The target is a proteasome subunit alpha type from Phytophthora, and this sequence may be one domain of it: MSRRYDGRTTTFSPEGRLFQVEYAMEAINNAGSAVGILAKDGIVIAAEKKTVSKLLTPSKTSEKTIKLDDHLICAVAGLTADANILVNYARLSAQRYELAYQEKEPCEQLVQTICNYKQAYTQFGGQRPFGVSFLYAGWDRHHGFQLYHSDPSGNYGGWKATAIGANNRAAKSMLKSDYEEGMTVEDALAFSVKVMNKTMDSTSPSAEKLEFTTVTRNPDGKIVHRQLTEKETEELLQKAAADTASSGDM
The starting binder is a 94-residue minibinder: SKDEKNMAIFKKYYKKIRKLVLKFIDEYKAGTLTLDDADQYLKDLKKLFEEAKKEFKKVRGDEPKMSDDESMLKFVYLWVEWFFNDLKKEVEAQ

Folding the sequences together gives this model.
């Protein structure tokens, strides 16, 4: 009898389960934009901060990037709960690998581990697919600085520049047309501002709505994940605006 | 453009998959969905996705990386496959 579904408070209806896939797609496509750019001396992750509640305590850590290990960070678009599960799995994989082999897990192998877990979760467990896309930025001794993207279905690839979240098609188009080989991290930061302006439908987004993170390698070999301060972000945005004005006037 | 072709393919097959899902739900709620019916729905779902993959392959050619639209349709396919199997288990338990 159909009345069983009306009385079951702990079970989603079949229509509710269909709505969940549409909700997951929307969460992926409308997440705050994140852009990754591979430079010759590092990686830039530029991200949009979508949460604007004045009641939130300001975070002392990065809002938009997540550390997987000392040599690898990621940005996420999609269902937050799903992302947390996969991040925890990735962190455990990285720790187990380092314990066993006394070296950092190669970046591509860690990405593949996440993607294999995504696929196995539905295949063997009878569980719904994870509704998340990731950008990964990292370094290892085999391939140097590396940028990866993985999709909800468990496919991944290496990129010189790409994007996830809102308006990623426009971002990818601009990255494809304007990416230059041999950029420094400084060049890539300036480039990322131009791309973020396009994705945010804003000519000049404020520093509080943006987060910039660099992945670089010190002369001693240590990998450094550094989020630009609000002051540094303001200076970056001012410099980019000045550079655009000079080019446009010519 | 490749983007416009990929978007059109996604829209076409998402509509077909959504129709299939709604029909599955109607039969499940009516109590008329047999295990053989659920298996046929899974076969029909797979056929739709295989047709979509062929159309996406024509657009990307030898490029091994899936477009965002192809990737998203694969995600929808996997979700619907899980959903059909989950409801099939409920039919088996009755």
């Amino acid at each position: 009898m159909s009345r069983r579904y009306d009385g079951r408070t702990t079970t989603f209806s079949p229509e509710g389960r269909l709505f969940q896939v549409e909700y997951a797609m929307e969460a992926i496509n409308n997440a705050g934009s994140a852009v990754g750019i591979l430079a010759k001396d590092g990686i830039v992750i530029a991200a949009e901060k979508k949460t604007v509640s004045k009641l939130l305590t300001p975070s002392k850590t990065s809002e938009k990037t997540i550390k997987l290990d000392d040599h690898l960070i990621c940005a996420v678009a999609g269902l937050t709960a799903d992302a947390n599960i996969l991040v925890n799995y990735a962190r455990l994989s990285a720790q187990r690998y380092e314990l066993a082999y006394q070296e950092k897990e190669p970046c591509e192998q860690l990405v593949q581990t996440i993607c294999n877990y995504k696929q196995a979760y539905t295949q063997f467990g009878g569980q719904r697919p994870f509704g998340v896309s990731f950008l990964y930025a990292g370094w290892d001794r085999h391939h140097g600085f590396q940028l990866y993207h993985s999709d909800p279905s468990g496919n991944y690839g290496g990129w010189k520049a790409t994007a996830i979240g809102a308006n990623n098609r426009a971002a990818k188009s601009m990255l494809k047309s304007d990416y230059e080989e041999g950029m420094t991290v400084e060049d890539a930061l300036a480039f990322s501002v131009k791309v973020m302006n396009k994705t945010m439908d804003s000519t000049s987004p404020s520093a509080e709505k943006l987060e910039f993170t660099t992945v670089t390698r010190n002369p001693d070999g240590k990998i450094v994940h550094r989020q630009l301060t609000e002051k540094e972000t303001e200076e970056l945005l001012q410099k980019a605006a000045a550079d655009t004005a000079s080019s446009g006037d010519m | 453009s490749k983007d416009e072709k990929n978007m059109a393919i996604f829209k076409k097959y998402y509509k077909k998959i959504r129709k299939l899902v709604l029909k599955f739900i109607d039969e499940y709620k009516a109590g008329t969905l047999t295990l053989d019916d659920a298996d046929q729905y899974l076969k029909d779902l797979k056929k739709l996705f295989e047709e979509a993959k062929k159309e996406f392959k024509k657009v990307r050619g030898d490029e091994p990386k899936m477009s965002d639209d192809e990737s998203m349709l694969k995600f929808v396919y996997l979700w619907v496959e899980w959903f059909f199997n989950d409801l099939k288990k409920e039919v088996e338990a009755q």
Every structure and every verdict on binding here comes from computation, and no experiment stands behind any of them.

Problem: We take the starting binder as the reference, the best design so far, and make two swaps: K65D in a loop and D86E on helix 3. Is the K65D, D86E variant predicted to bind the target worse?

Solution: No, about equally, so the reference stays. The binder's Lys65 hydrogen-bonds to the backbone of the target's Gly158 and packs against Trp159; Asp65 keeps no steady contact. Asp86 forms a salt bridge with the target's Arg17, while the longer Glu86 only grazes Arg17 and Gly126. The likely reading is that neither lost contact matters much to the prediction, at least when both go together.

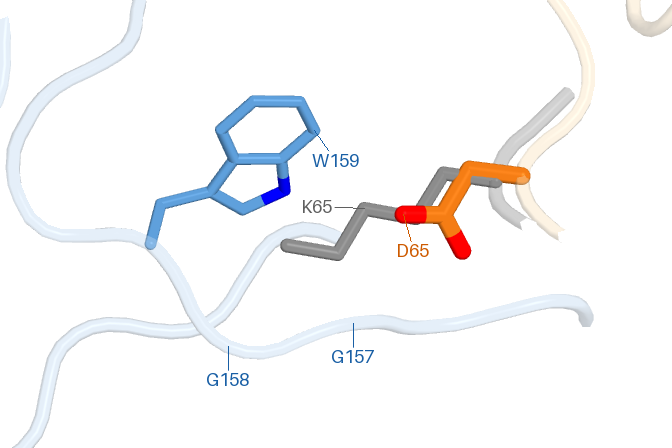
K65D with the target's Gly157, Gly158 and Trp159; the old side chain is gray, the new one orange and the target's residues blue. Here and below, any dashes link polar atoms that lie close in one sampled model; the discussion ignores those that don't recur across predictions.

Problem: Now Y14F on helix 1 and D69Y on helix 3, tried together. I would like the room's view: do they make the binder stick better to the target?

Solution: No, the prediction is weaker binding, and the reference stands. Tyr14 hydrogen-bonds to the target's Glu22 and packs on Glu22 and Met25; Phe14 keeps the packing but has no hydroxyl for the bond. Asp69 has a salt bridge with the target's Arg169, which Tyr69 replaces with a hydrogen bond and packing. Losing polar partners probably hurts, though the pair cannot tell us which swap costs more.

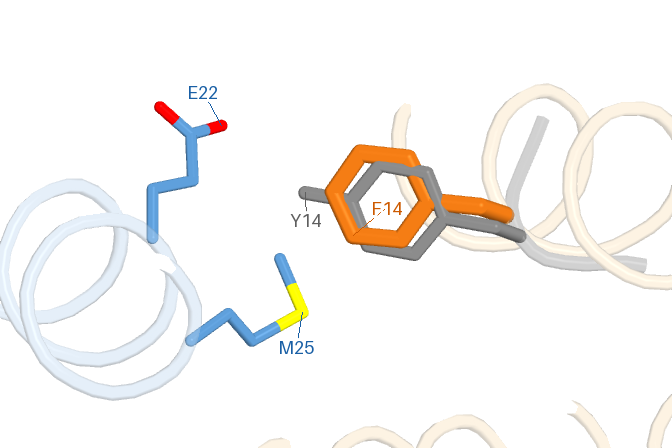
Y14F with the target's Glu22 and Met25.

Problem: K29E on helix 1 joins K65D, which we have already met in the loop. Can you tell me whether this pair improves or worsens predicted binding?

Solution: It improves it, and both swaps carry forward into a new reference. That should surprise you. Lys29 packs on the target's Glu15 and forms a salt bridge with it, whereas Glu29 merely brushes Pro14. Asp65 touches Trp159 only lightly. Elsewhere, the binder's Arg18 now packs on the target's Leu18. On paper more is lost than gained, so the contacts don't explain the result, and the pair must share the credit.

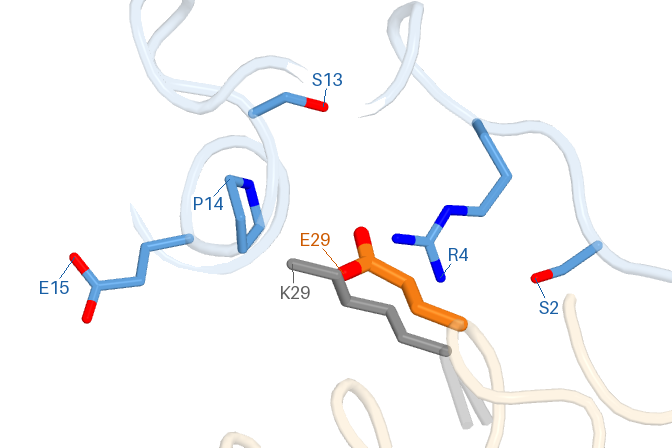
K29E with the target's Ser2, Arg4, Ser13, Pro14 and Glu15.

Problem: One swap this time, W82P, in the middle of helix 3. Is the W82P variant expected to bind the target worse?

Solution: Yes, worse, and the reference is unchanged. Trp82 hydrogen-bonds to the backbone of the target's Gly126 and lies against Gln127 and Arg128. Pro82 has only a slight touch on Gln127. The neighboring Trp79 gains a hydrogen bond to the backbone of the target's Arg17, but that doesn't make up the difference. The small proline probably cannot replace a broad aromatic ring, and proline also tends to disturb a helix.

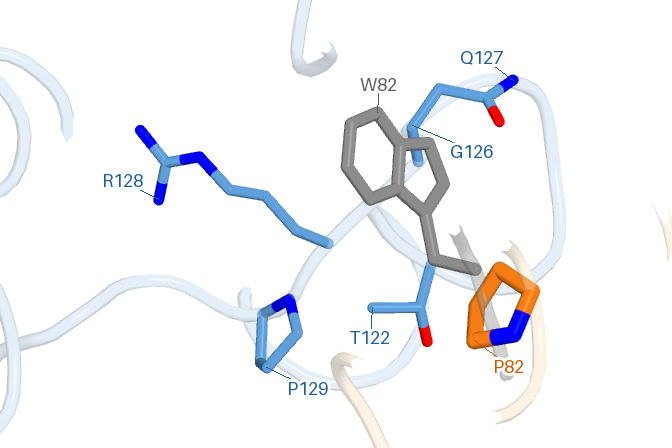
W82P with the target's Thr122, Gly126, Gln127, Arg128 and Pro129.

Problem: We pair M7Q on helix 1 with L87E near the end of helix 3. Suppose this came up in a panel of designs: would you expect the two swaps to strengthen binding?

Solution: No, binding is predicted to weaken, so the reference holds. Gln7 still packs on the target's Arg169, as Met7 does. Leu87 has only a faint contact with the target's Arg17, and Glu87 turns that into a salt bridge. The binder's Arg18 does lose its packing on the target's Leu18. A new salt bridge looks like a gain, yet the ranking disagrees, and the contacts don't settle why.

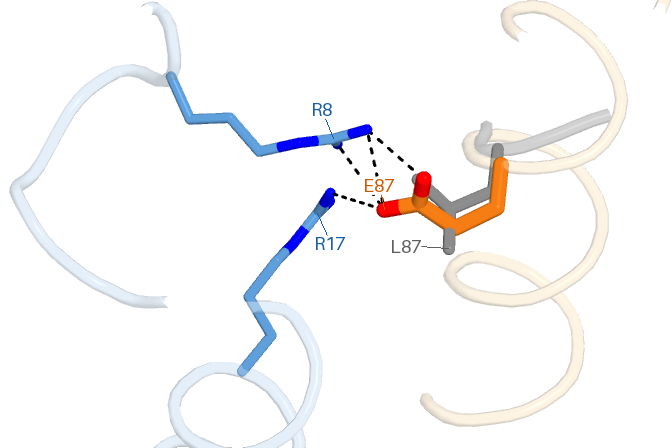
L87E with the target's Arg8 and Arg17.

Problem: Back to helix 3 for D68Y and W82Q. Do these two improve or worsen predicted binding to the target?

Solution: They worsen it, by a large margin, and the reference remains. Asp68 makes a salt bridge with the target's Lys172; Tyr68 packs on Ile28 and hydrogen-bonds to Asn29 instead. Trp82 gives up its hydrogen bond to the Gly126 backbone and its packing on Gln127 and Arg128, and Gln82 has only weak contact with Thr122 and Gln123. Position 82 has now lost its tryptophan twice, with a poorer prediction each time, so the missing ring is a fair suspect. D68Y may still share the blame.

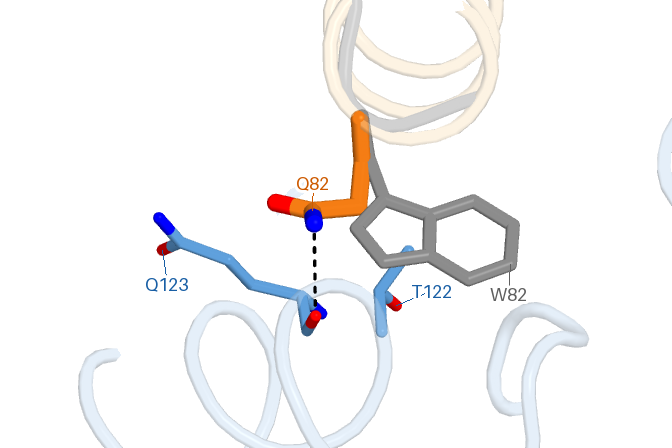
W82Q with the target's Thr122 and Gln123, the old binder laid onto the new pose.

Problem: The next round combines M66Y in the loop with L78S on helix 3. Will the M66Y, L78S variant be a poorer binder in the model?

Solution: Yes, worse, and the reference stays put. Tyr66 packs on the target's Asn155 just as Met66 does, so little changes there. Leu78 packs on the target's Ser153, while Ser78 makes only marginal contact with Pro129 and Ser153. The loss of greasy surface at 78 is the likelier cause, but the two swaps came together and the round can't prove it.

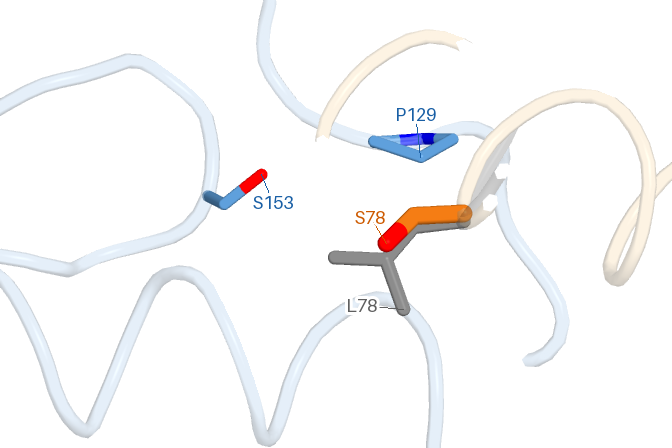
L78S with the target's Pro129 and Ser153.

Problem: A single swap again: W79L, on helix 3. What is your view, does a leucine here help the binder hold the target?

Solution: No, the prediction is far worse, and the reference is kept. Trp79 packs on five target residues: Gln20, Val21, Ala24, Arg128 and Pro129. Leu79 still reaches Val21, Arg128 and Pro129 but loses Gln20 and Ala24. The binder's Phe75 also trades the target's Met25 for Ile28. Leucine is greasy enough, so the likely problem is size: it covers less surface than tryptophan.

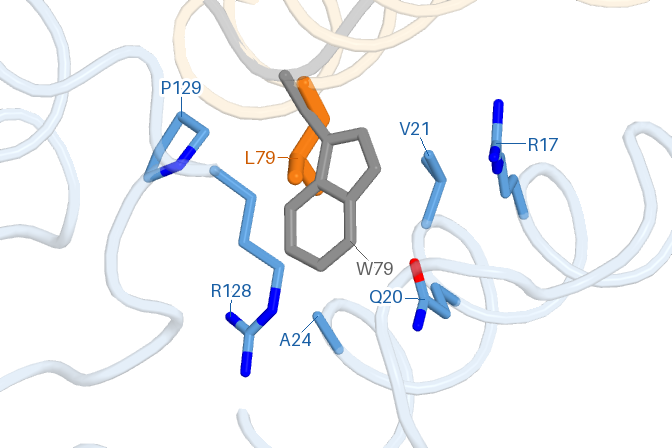
W79L with the target's Arg17, Gln20, Val21, Ala24, Arg128 and Pro129.

Problem: Keep W79L, but add a larger side chain on helix 1 with I25F. Does the combination improve or worsen predicted binding?

Solution: It worsens it, though by less than W79L alone, and the reference doesn't move. Phe25 packs on the target's Pro14, as Ile25 does. Leu79 shows the same reduced set of contacts as before. Several neighbors adjust: the binder's Val76 and Phe83 now pack on Val21, and Trp82 on Gly126. I25F may soften the loss, but it doesn't undo it.

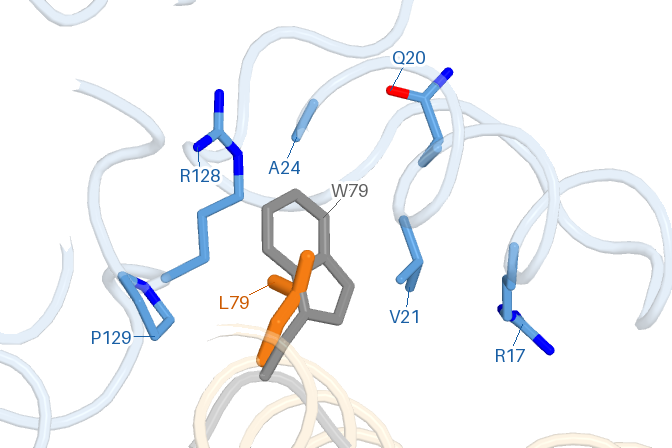
W79L, here made alongside I25F, with the target's Arg17, Gln20, Val21, Ala24, Arg128 and Pro129.

Problem: Two neighbors in the loop turn greasy: D65I and M66F. Is this variant likely to bind the target worse?

Solution: No, about equally by the prediction, so the reference is retained. Ile65 packs on the target's Gly157 and Trp159, where Asp65 has only a light touch on Trp159. Phe66 packs on Asn155, the same partner Met66 has. More contact brings no visible benefit, which suggests that this loop contributes little to the ranking.

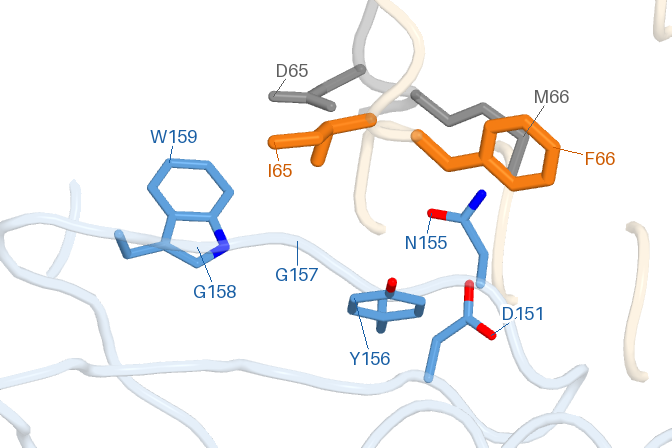
D65I and M66F with the target's Asp151, Asn155, Tyr156, Gly157, Gly158 and Trp159.

Problem: E29D on helix 1 goes in with M72Y on helix 3. Might this pair give the binder a better grip?

Solution: No, predicted binding becomes far worse, and the reference survives. Asp29 brushes the target's Pro14 much as Glu29 does. Met72 packs on the target's Met25 and Ile28; Tyr72 keeps Ile28, loses Met25, and adds packing and a hydrogen bond to Asn29. The larger, more polar side chain probably suits this greasy spot poorly, though E29D can't be cleared completely.

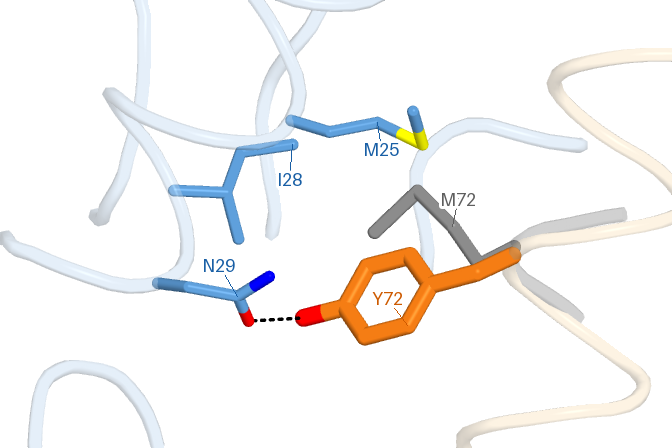
M72Y with the target's Met25, Ile28 and Asn29.

Problem: R18K, on helix 1, exchanges one positive charge for another. Does it improve or worsen predicted binding?

Solution: Neither; it looks neutral, and the reference stays. Arg18 forms a salt bridge with the target's Glu22 and packs on Leu18. Lys18 keeps the salt bridge but not the packing, while the binder's Ile25 picks up contact with the target's Glu15. The kept charge is probably what matters most here.

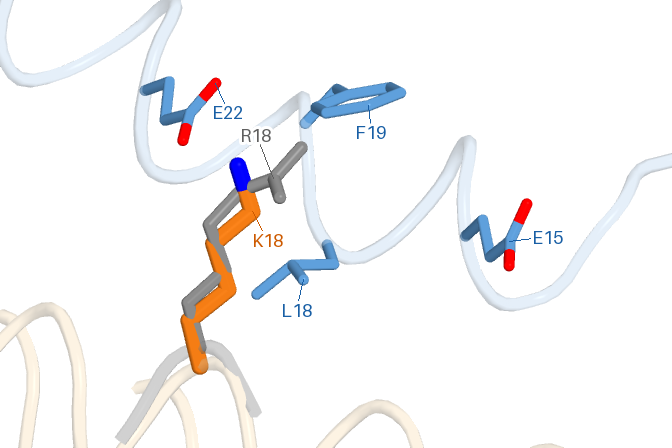
R18K with the target's Glu15, Leu18, Phe19 and Glu22.

Problem: On helix 3 a ring gives way to a branched side chain: F83I, alone. Is the F83I variant going to be a worse binder, according to the model?

Solution: No, better, and F83I joins K29E and K65D in the new reference. Both Phe83 and Ile83 pack on the target's Arg17. Around them, the binder's Ile25 now packs on the target's Glu15 and Phe75 on Ile28, while Glu29 ends up near Glu15, a like charge. A smaller side chain may let its neighbors settle closer, but that is only an inference.

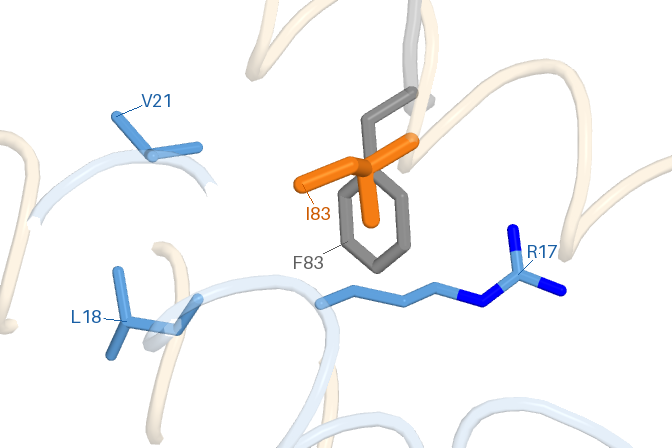
F83I with the target's Arg17, Leu18 and Val21.

Problem: Against this new reference come E29Q on helix 1 and F75N on helix 3. Would you back the pair to bind more tightly?

Solution: No, the prediction drops sharply, and the reference stands. Gln29 swaps the like-charge approach to the target's Glu15 for a hydrogen bond, which sounds helpful. But Phe75 packs on Ala24, Met25, Ile28, Pro129, Gly131 and Pro152, and Asn75 keeps only Pro152. Putting a small polar side chain in a greasy pocket is the probable cause, though the two swaps weren't separated.

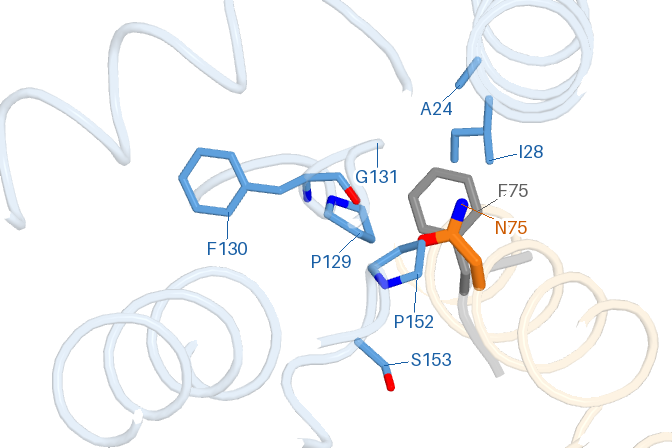
F75N with the target's Ala24, Ile28, Pro129, Phe130, Gly131, Pro152 and Ser153.

Problem: M7Q returns on helix 1, by itself this time. Does it improve or worsen predicted binding?

Solution: Neither; it ranks level with the reference, which is kept. Gln7 packs on the target's Arg169 as Met7 does, and the binder's Asp3 adds a salt bridge to that arginine. Think back to M7Q with L87E, which ranked worse. M7Q looks harmless here, so suspicion shifts to L87E, with the caution that the two rounds had different references.

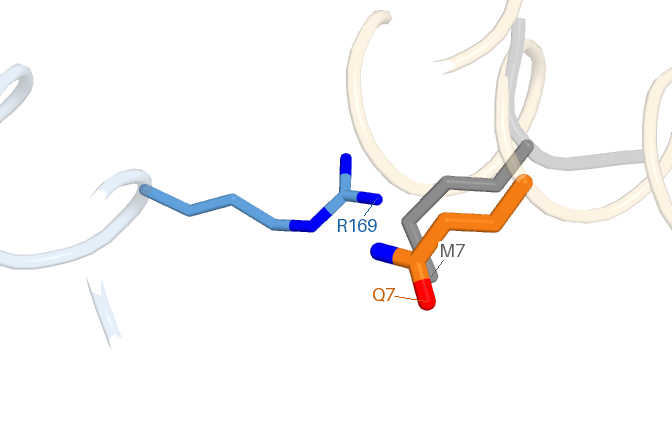
M7Q with the target's Arg169.

The best design overall is therefore the starting binder with K29E, K65D and F83I, and it is predicted to bind far better than the start: SKDEKNMAIFKKYYKKIRKLVLKFIDEYEAGTLTLDDADQYLKDLKKLFEEAKKEFKKVRGDEPDMSDDESMLKFVYLWVEWIFNDLKKEVEAQ

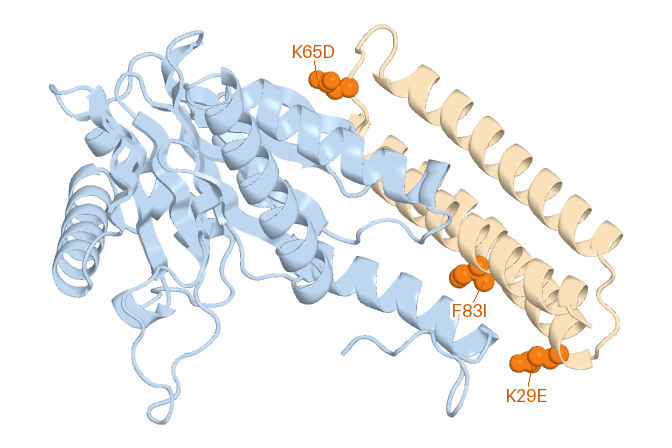
The whole final complex, target pale blue and binder pale orange, with the side chains that differ from the start as orange spheres.

So what does this target want from a binder? The predictions favor a greasy, aromatic face on helix 3. Keep tryptophan at 79, where leucine fell short both times, and at 82, where proline alone and glutamine in a pair both ranked worse. Phe75 and Met72 appear to want large, greasy side chains against the target's Met25 and Ile28, and Leu78 probably wants to stay greasy too, but each of these was tested only alongside another swap. At 83, isoleucine is favored over phenylalanine, so bigger is not always better.

Around that face, charge should match charge. A positive side chain at 18 suits the target's Glu22, and arginine and lysine serve about equally. Asp68 and Asp69 pair with Lys172 and Arg169, and replacing either with tyrosine came with a worse prediction, again in company. Position 29 is less clear: glutamate arrived in a winning pair despite sitting near the target's Glu15. Positions 7, 65 and 66 look tolerant.

What should you avoid? Small or polar side chains in the greasy center, proline at 82, and trust in a new contact for its own sake: the salt bridge from Glu87 came with a poorer prediction.